Scientist: The target is a cyclic nucleotide-binding domain-containing protein from Flavobacteriaceae. Target sequence: MKNSIAERVYDFLKNYPPFNLLTSKKILKIASQVSIIYLEKGKAIYHQNDTNHKQFYIVRNGGISLYKNSKDQKSLIDICDGGDIFGLRPLISKENYLLNALYWF
The binder is a nanobody, and this is the first parent: QVQLVESGGGLVQAGGSLRLSCTASGRTSSIDIVAWFRQAPGKEREFLATVRWSDGETYYMDSVKGRFTISRDKGKNTVYLQMDSLKPEDTAVYYCTALAVGPYTYFYWGQGTQVTVSS

Here is the predicted structure of the unmutated complex.
Amino acid sequence: MKNSIAERVYDFLKNYPPFNLLTSKKILKIASQVSIIYLEKGKAIYHQNDTNHKQFYIVRNGGISLYKNSKDQKSLIDICDGGDIFGLRPLISKENYLLNALYWF
Amino acid sequence: QVQLVESGGGLVQAGGSLRLSCTASGRTSSIDIVAWFRQAPGKEREFLATVRWSDGETYYMDSVKGRFTISRDKGKNTVYLQMDSLKPEDTAVYYCTALAVGPYTYFYWGQGTQVTVSS
């Protein structure tokens, strides 16, 4: 489990600027620094326009829906499942979240 | 632990050039990479280019490759962004950032410098 998650973070970051210019040792160091959180079904990790949490997320188990609210409609932008990463762009850019992130399994 | 100060922004006519500087102070030996980002009004902050502190290796986004050059001078603890063939679309606040990977991973940001390209 730990090695599988760390491998996915490594594979993602090695191709994601500016992290792609780090040495493999440094990328692995970042991958070793992740923490695990558990959420009940339907719980949000963050909402559209929230101040960023100064961290990115990787899905260990289950699924995360990323969606945008417009007027009275939701637009599904992406679904993240095991091994997918989300929340990285807002972290790097110090921006508020542009999407809602909800846990669905 | 690391402070970054950008300079060199200003008003320039289209087709002109500017060189931005990003000077680091504090625990600069911990820096692994330095990158430039920019943010135009009403748009998301975008990555432009990065340089590896140790050996000067670089990476550029296609949108600026060939027009912008990133470099570093370790003796002056300074990273440069040489911007040539400037276009009105390059108008933005330019930010430098430093990434330090140790027991913890830190991003440090400068306050930004305004670049305005007139037609």
């Amino acid at each position: 489990m730990k090695n599988s998650i760390a491998e996915r973070v490594y594979d993602f970051l090695k191709n994601y600027p500016p992290f792609n210019l780090l040495t493999s040792k440094k990328i692995l160091k970042i991958a070793s620094q992740v923490s695990i959180i558990y959420l009940e079904k339907g719980k949000a990790i963050y909402h559209q326009n929230d101040t960023n949490h100064k961290q990115f997320y990787i899905v260990r188990n289950g699924g995360i829906s990323l969606y945008k609210n417009s007027k009275d409609q939701k637009s599904l932008i992406d679904i993240c499942d095991g091994g997918d990463i989300f929340g990285l762009r807002p972290l790097i850019s110090k921006e508020n979240y542009l999407l809602n992130a909800l846990y669905w399994f | 632990q690391v402070q970054l100060v950008e300079s060199g922004g200003g008003l320039v006519q289209a087709g002109g050039s500017l060189r931005l500087s990003c000077t680091a102070s504090g625990r600069t030996s911990s820096i692994d990479i330095v990158a430039w980002f920019r943010q135009a009004p009403g748009k998301e902050r975008e990555f432009l280019a990065t340089v590896r502190w140790s050996d000067g290796e670089t990476y550029y986004m296609d949108s600026v490759k060939g027009r912008f050059t990133i470099s570093r001078d370790k003796g002056k603890n300074t990273v440069y962004l040489q911007m040539d063939s400037l276009k009105p679309e390059d108008t933005a606040v330019y930010y430098c950032t430093a990434l330090a990977v140790g027991p913890y991973t830190y991003f440090y940001w400068g306050q930004g410098t305004q670049v305005t390209v007139s037609s």
Every structure and binding effect discussed here is computed from models, and none has been tested in an experiment. What does the first mutant do, with p.Arg52Met and p.Tyr59Ile in CDR2 and p.Leu99Arg in CDR3?

Colleague: The predicted effect is strongly negative, so the parent stays. In the parent, Arg52 packs against target Leu21 and its side chain hydrogen-bonds to that residue's backbone. Tyr59 covers target Pro17, and Leu99 sits against target Phe19 and Leu22. The mutant has no reliable modelled pose. One likely problem is Arg99, which puts a charge where a greasy side chain met greasy neighbors.

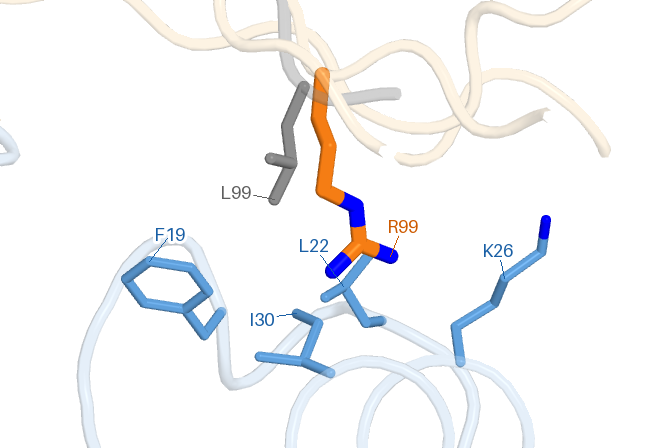
p.Leu99Arg laid onto the parent's pose, with the old side chain gray, the new one orange and target Phe19, Leu22, Lys26 and Ile30 blue. In every panel, a dashed line is a polar contact in that particular model; the description keeps to bonds found in a majority of the models.

Scientist: Next come p.Val51Pro in CDR2 and p.Leu99Tyr, p.Tyr104Lys and p.Thr105Val in CDR3.

Colleague: Predicted affinity falls, and the parent is kept. The binder shifts to a different pose. Lys104, replacing a tyrosine that only grazed target Gln33, now forms salt bridges with target Asp78 and Asp84. Val105 gives up Ile30 and Gln33 for Ile85 and Leu88, Tyr99 meets only Pro18, and Pro51 has no steady contact. The lysine probably draws the loop toward those acids, but the new contacts don't make up for the old site.

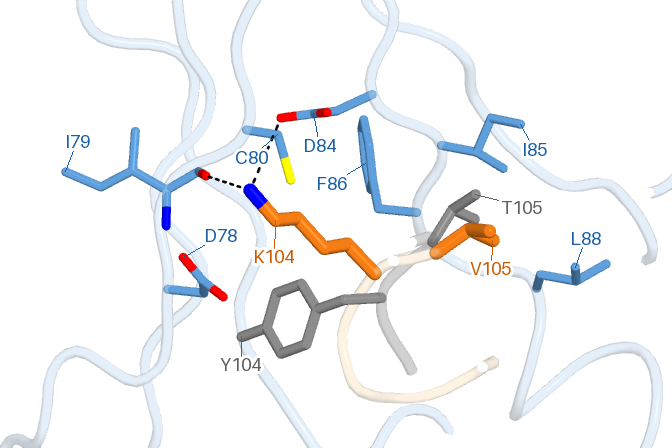
p.Tyr104Lys and p.Thr105Val, with the old binder laid onto the new pose, near target Asp78, Ile79, Cys80, Asp84, Ile85, Phe86 and Leu88.

Scientist: What about p.Asp32Ser in CDR1 with p.Arg52Lys, p.Glu57Asp and p.Tyr59Glu in CDR2?

Colleague: Predicted affinity drops sharply, which leaves the parent in place. Asp32 holds a salt bridge with target Lys26, Arg52 and Glu57 both pack on Leu21, and Tyr59 lies on Pro17. No dependable pose emerges for the mutant. Uncharged Ser32 cannot keep the salt bridge, which may be part of the loss, but four substitutions came together.

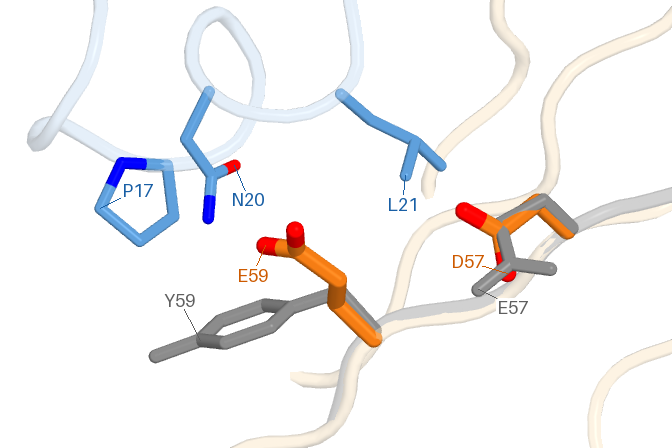
p.Tyr59Glu and p.Glu57Asp laid onto the parent's pose, near target Pro17, Asn20 and Leu21.

Scientist: And p.Arg52Trp and p.Glu57Asp in CDR2, with p.Leu99Tyr and p.Gly102Leu in CDR3?

Colleague: Again the predicted effect is strongly negative, and the parent is unchanged. Besides the contacts of Arg52, Glu57 and Leu99, the parent has a hydrogen bond from the backbone of Gly102 to target Gln33. The model cannot place this mutant with confidence. Trp52 lacks arginine's charge and is bulkier, a plausible contributor that the other three changes obscure.

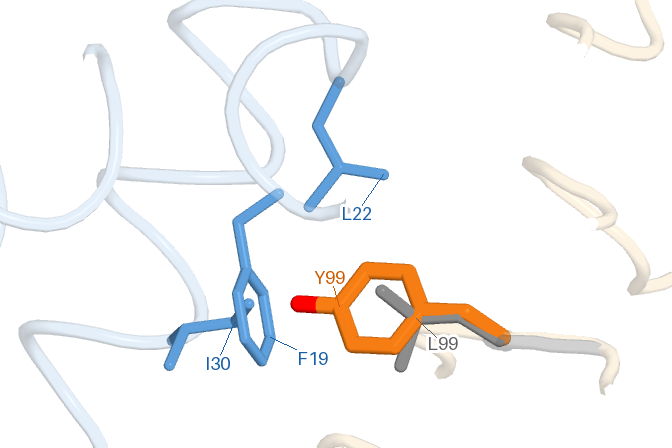
p.Leu99Tyr laid onto the parent's pose, near target Phe19, Leu22 and Ile30.

Scientist: Now p.Tyr59Trp in CDR2, plus p.Leu99Trp, p.Ala100Val and p.Thr105Pro in CDR3.

Colleague: The predicted effect is positive, and this mutant becomes the parent with all four substitutions. Trp59 reaches target Asn20 as well as Pro17. Trp99 keeps Phe19 and Leu22 and adds Pro18 and Ile92. Pro105 still packs on Ile30 but loses threonine's hydrogen bond to Gln33, and Gly102 loses its own bond there. Position 100 makes no steady contact before or after. Larger aromatic surfaces probably help on this nonpolar patch, though no single change can be credited.

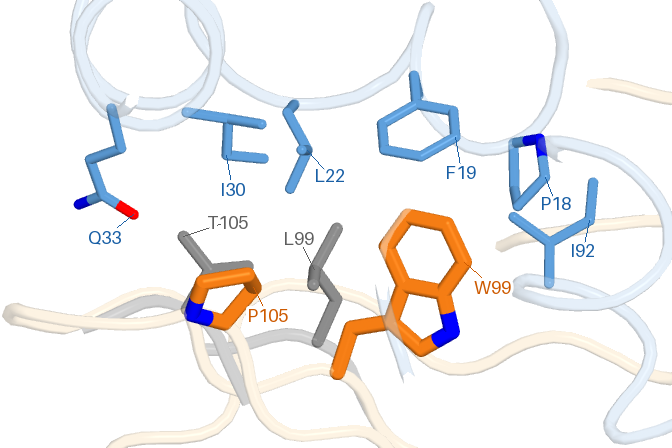
p.Leu99Trp and p.Thr105Pro, near target Pro18, Phe19, Leu22, Ile30, Gln33 and Ile92.

Scientist: On that parent, what does p.Val51Ala in CDR2 do alone?

Colleague: Predicted affinity falls, so Val51 remains. Either residue only brushes target Leu21. The visible losses are elsewhere: Phe37 leaves Ile92, and Trp99 leaves Leu22. Alanine is smaller, so it may support its surroundings less well.

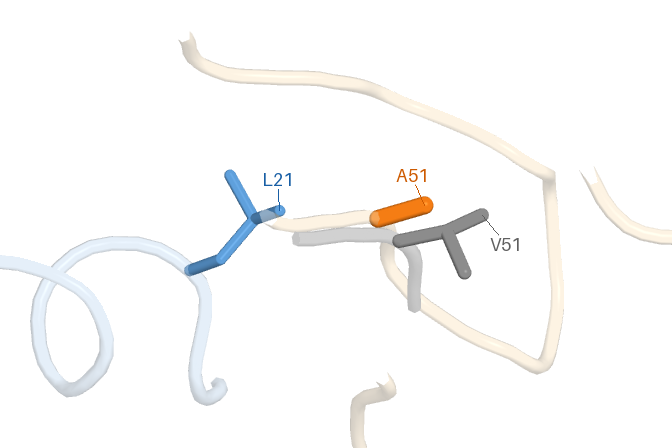
p.Val51Ala, near target Leu21.

Scientist: Then p.Asp32Glu in CDR1, with p.Pro103Leu, p.Tyr104Glu and p.Pro105Arg in CDR3?

Colleague: This one is much worse by prediction, and the parent holds. There, Asp32 pairs with target Lys26, the backbone of Pro103 hydrogen-bonds to Gln33, Tyr104 touches Gln33 lightly, and Pro105 packs on Ile30. The mutant's pose is unreliable. Arg105 may suit the spot poorly, since it swaps a nonpolar contact with Ile30 for a charge.

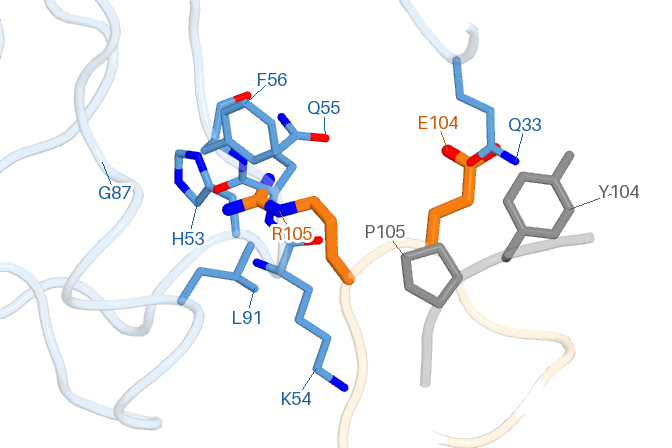
p.Tyr104Glu and p.Pro105Arg laid onto the parent's pose, near target Gln33, His53, Lys54, Gln55, Phe56, Gly87 and Leu91.

Scientist: How does p.Asp32Asn in CDR1 fare alongside p.Thr50Pro in CDR2 and p.Val101Ser in CDR3?

Colleague: Predicted affinity falls steeply, and none of the three is kept. Thr50 packs on target Pro18 and Leu21. Val101 packs on Leu22, Lys26 and Ile30, with a backbone hydrogen bond to Lys26. These contacts cannot be followed into the mutant, which lacks a trustworthy pose. Asn32 has no charge to pair with Lys26, and Ser101 offers less nonpolar surface; either could hurt.

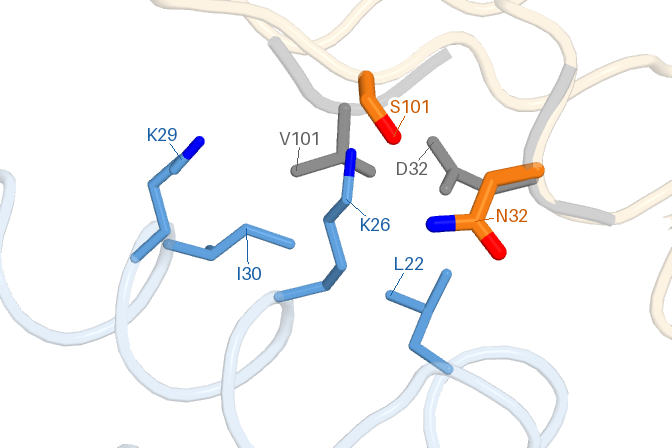
p.Val101Ser and p.Asp32Asn laid onto the parent's pose, near target Leu22, Lys26, Lys29 and Ile30.

Scientist: What if p.Thr50Tyr is the only substitution?

Colleague: The predicted effect is strongly negative, and Thr50 stays. This time the loss belongs to one position. The small threonine rests on target Pro18 and Leu21, and the much larger tyrosine probably doesn't fit there. The model gives no confident placement to check that against.

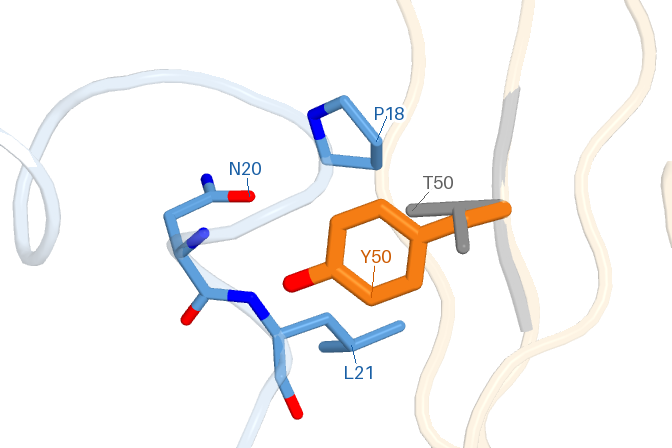
p.Thr50Tyr laid onto the parent's pose, near target Pro18, Asn20 and Leu21.

Scientist: And p.Arg52Phe, also alone in CDR2?

Colleague: A large predicted loss, so the parent keeps Arg52. Its side chain packs on target Leu21 and hydrogen-bonds to that residue's backbone. Phenylalanine could still pack but has no polar group for the bond, a likely reason for the drop. The mutant's own contacts are too uncertain to read.

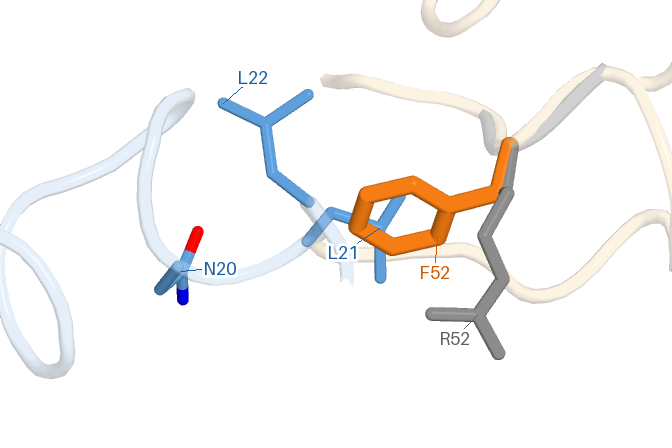
p.Arg52Phe laid onto the parent's pose, near target Asn20, Leu21 and Leu22.

Scientist: Next, p.Arg52Lys in CDR2 with p.Val101Trp and p.Gly102Gln in CDR3.

Colleague: Predicted affinity falls strongly; the parent survives. Val101 fits among Leu22, Lys26 and Ile30 of the target, while Gly102 just grazes Lys29. Trp101 is far larger than valine and may not fit. Lys52 keeps the positive charge, yet that doesn't rescue the mutant, whose pose is again unsettled.

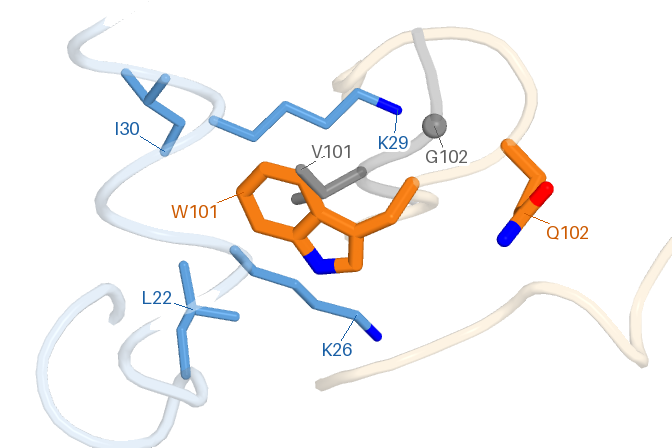
p.Val101Trp and p.Gly102Gln, near target Leu22, Lys26, Lys29 and Ile30.

Scientist: Is p.Val101Leu, a gentler change, tolerated by itself?

Colleague: No, the predicted effect is strongly negative, and Val101 stays. Leucine is also nonpolar, so greasiness alone doesn't satisfy this position. Its slightly greater size may be enough to disturb the fit against Leu22, Lys26 and Ile30, but without a dependable pose that remains a guess.

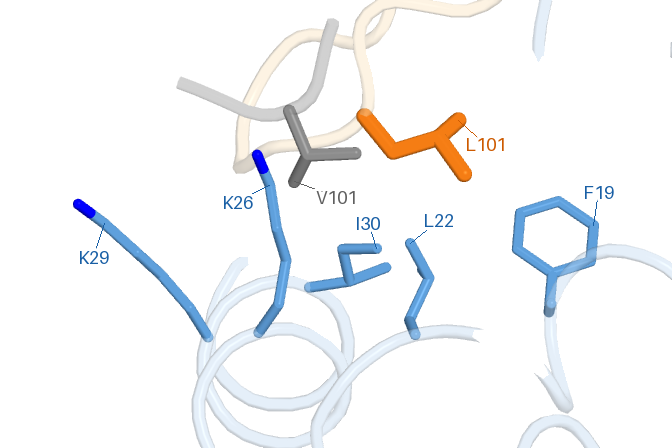
p.Val101Leu, near target Phe19, Leu22, Lys26, Lys29 and Ile30.

Scientist: What does p.Trp99Leu do, returning CDR3 position 99 to its original residue?

Colleague: Predicted affinity is essentially unchanged, and the parent keeps Trp99. Leu99 holds target Phe19 and Leu22 but gives up Pro18 and Ile92. Phe107 gains Pro18, Pro105 gains Phe19, and Tyr106 gains a hydrogen bond to Lys94, while framework residues 37, 44 and 45 each lose a contact. These shifts may balance out. Trp99 therefore may not explain the earlier gain.

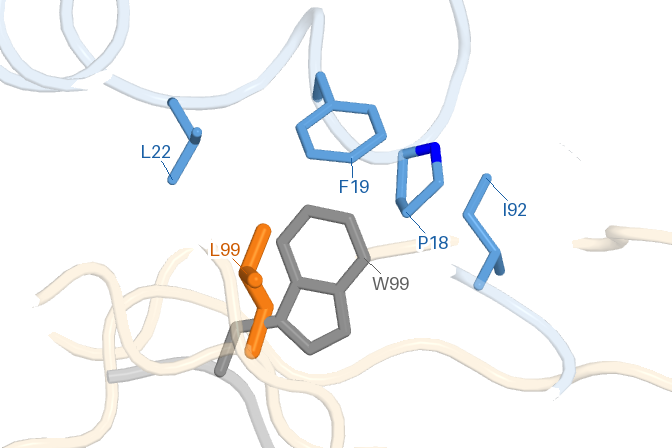
p.Trp99Leu, near target Pro18, Phe19, Leu22 and Ile92.

Scientist: Try p.Arg52Trp and p.Glu57Gln in CDR2 with p.Gly102Asn and p.Tyr104Gln in CDR3.

Colleague: It is far worse by prediction, and the parent stands. Arg52 and Glu57 both pack on target Leu21; Gly102 and Tyr104 make only light contact, with Lys29 and Gln33. Losing arginine's charge and polar reach may matter most, although the combination doesn't isolate it and the modelled pose is not reliable.

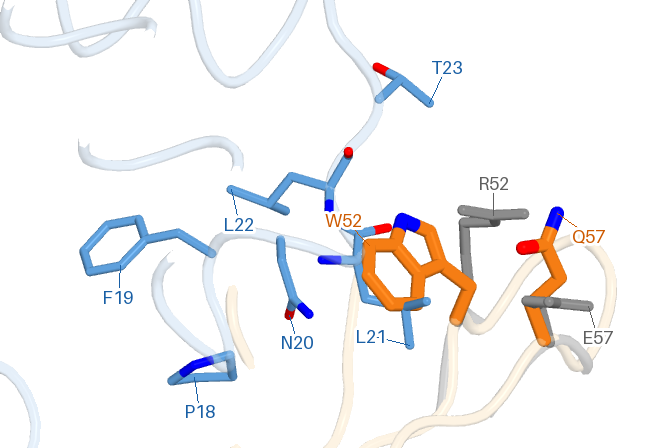
p.Arg52Trp and p.Glu57Gln laid onto the parent's pose, near target Pro18, Phe19, Asn20, Leu21, Leu22 and Thr23.

Scientist: And p.Ser29Asp in CDR1 with p.Gly102Leu and p.Tyr104Phe in CDR3?

Colleague: Predicted affinity rises, and all three substitutions enter the parent. Leu102 now packs on target Lys26 and Lys29, and Phe104 settles on Gln33, where the old residues had only slight contact. The backbone hydrogen bond from Val101 to Lys26 disappears. Asp29, like Ser29, has no steady contact. The added nonpolar surface in CDR3 probably helps, but the shares can't be separated.

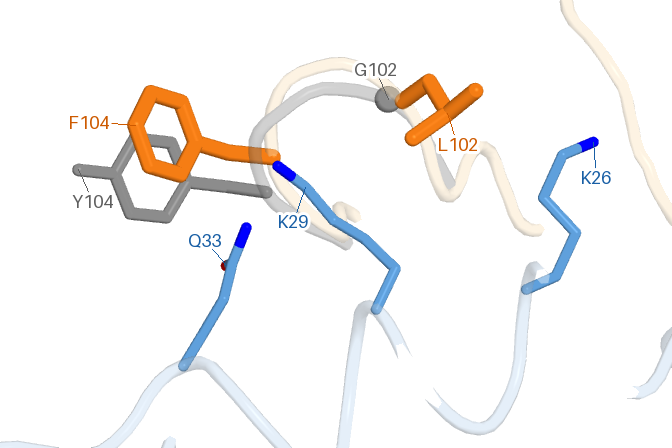
p.Gly102Leu and p.Tyr104Phe, near target Lys26, Lys29 and Gln33.

Scientist: With that parent, what of p.Val51Pro, p.Arg52Ile and p.Thr58Ile in CDR2, and p.Val101Gly in CDR3?

Colleague: The predicted effect is strongly negative, so nothing carries over. Val51 and Thr58 only skim target Leu21, whereas Arg52 and Val101 are well engaged. Ile52 cannot make arginine's side-chain hydrogen bond, and Gly101 has no side chain to pack, so both are suspects. The pose is too uncertain to choose between them.

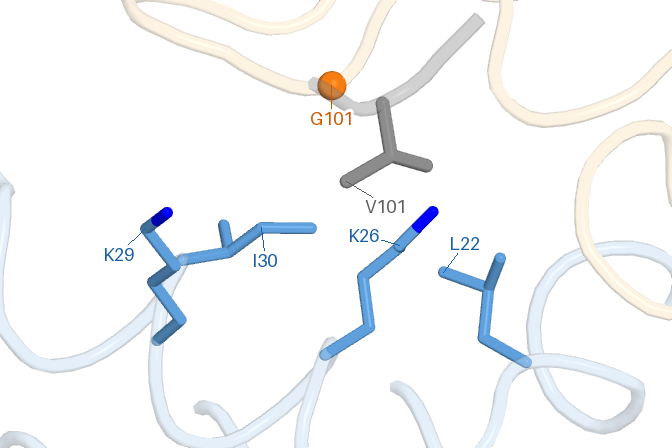
p.Val101Gly, near target Leu22, Lys26, Lys29 and Ile30.

Scientist: How about p.Trp59Tyr in CDR2 with p.Trp99Leu and p.Phe104Thr in CDR3?

Colleague: Predicted affinity falls, and the parent keeps its three aromatics. Tyr59 trades target Asn20 for Leu21, Leu99 loses Pro18 and Ile92, and Thr104 barely meets Gln33. Phe107 gains Pro18 and Phe19, without enough benefit. Since Leu99 alone was neutral in an earlier parent, the smaller side chains at 59 and 104 are likelier causes, but not proven ones.

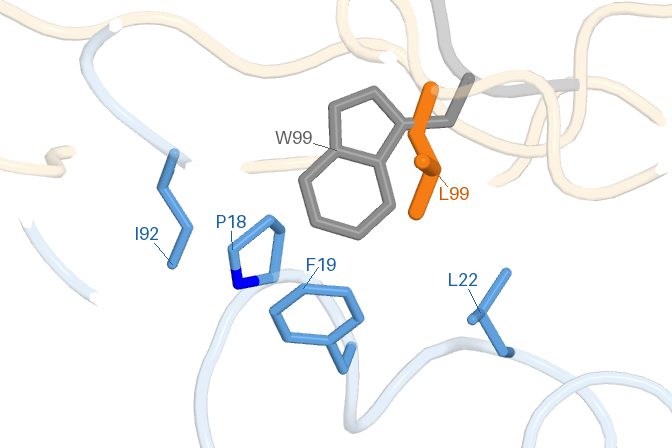
p.Trp99Leu, near target Pro18, Phe19, Leu22 and Ile92.

Scientist: What does p.Pro103Asp in CDR3 do alone?

Colleague: The predicted effect is positive, and Asp103 joins the parent. Pro103 grazes target Lys29 and Gln33, while Asp103 has no steady contact at all. The gain shows up next door: Phe104 now packs on Phe19, Ile30 and Phe56. Leu102 loses Lys26, and Pro105 loses Ile30. Replacing the rigid proline may let the loop resettle, an indirect effect the contacts can't confirm.

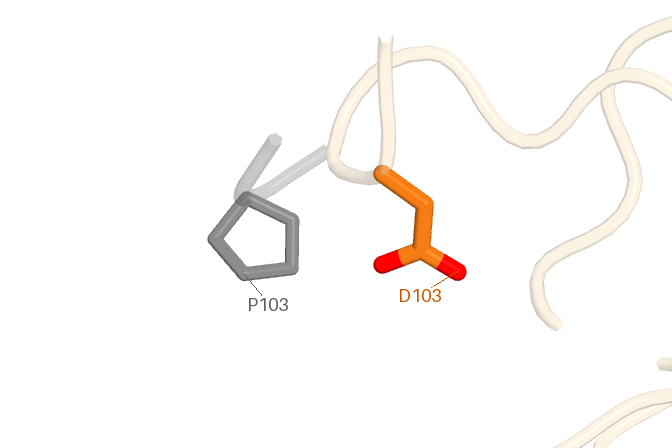
p.Pro103Asp, with the old binder laid onto the new pose and no target residue close enough to be drawn.

Scientist: Then p.Asp32Glu in CDR1, p.Thr50Val in CDR2 and p.Val101Leu in CDR3?

Colleague: Predicted affinity drops sharply, and the parent is retained. Glu32 keeps the salt bridge with target Lys26, and Val50 still packs on Pro18 and Leu21. Leu101, however, only grazes Lys26 and Lys29, losing Leu22 and Ile30. It is the likeliest culprit, as the same substitution alone was costly before.

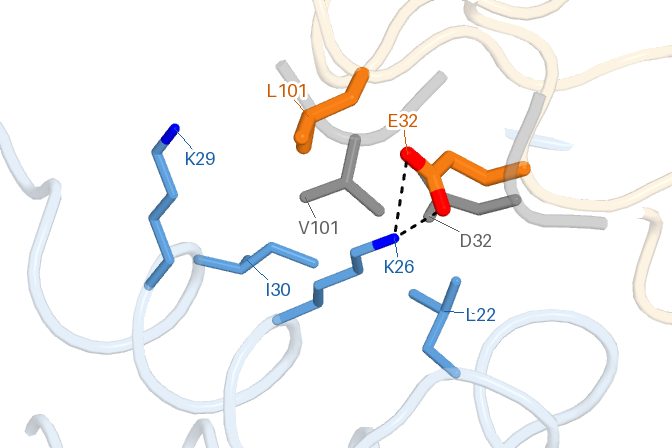
p.Val101Leu and p.Asp32Glu, near target Leu22, Lys26, Lys29 and Ile30.

Scientist: Which design is the overall best, and what does it carry?

Colleague: The parent with Asp103 is. It differs from the start by p.Ser29Asp, p.Tyr59Trp, p.Leu99Trp, p.Ala100Val, p.Gly102Leu, p.Pro103Asp, p.Tyr104Phe and p.Thr105Pro. Its predicted gain over the start is large, with moderate confidence in the modelled interface. Final sequence: QVQLVESGGGLVQAGGSLRLSCTASGRTDSIDIVAWFRQAPGKEREFLATVRWSDGETWYMDSVKGRFTISRDKGKNTVYLQMDSLKPEDTAVYYCTAWVVLDFPYFYWGQGTQVTVSS

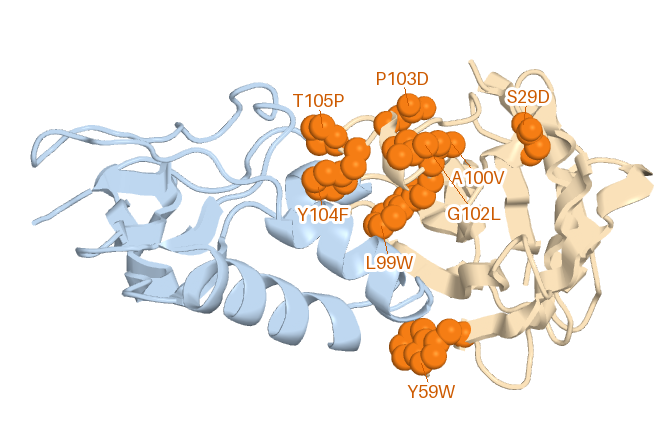
The whole final complex, with the target pale blue, the binder pale orange and the side chains that differ from the start as orange spheres.

Scientist: So what does this target want from a binder?

Colleague: The predictions favor nonpolar side chains over the patch formed by target Pro17, Pro18, Phe19, Leu21, Leu22, Ile30 and Ile92, with a few polar anchors at its edge. Arg52 is best left alone: every mutant that replaces it does much worse, and phenylalanine does so unaided. Val101 is equally demanding, since even leucine alone is costly. Position 50 needs something compact, because tyrosine alone fails, and Val51 is better than alanine.

At position 32, an acid suits target Lys26. Glutamate can keep that salt bridge, but it has appeared only in losing combinations. Tryptophan at 59 and phenylalanine at 104 look favorable, though neither was tested alone. Position 99 accepts tryptophan or leucine about equally; arginine and tyrosine there appear only in losing mutants. Leucine at 102 came with one gain and one heavy loss, so it depends on its companions. Asp103 helps alone, without touching the target.

What to avoid is a bulky residue at 50, any tested replacement at 52 or 101, and, more tentatively, charge at 99 or 105 in place of nonpolar contact.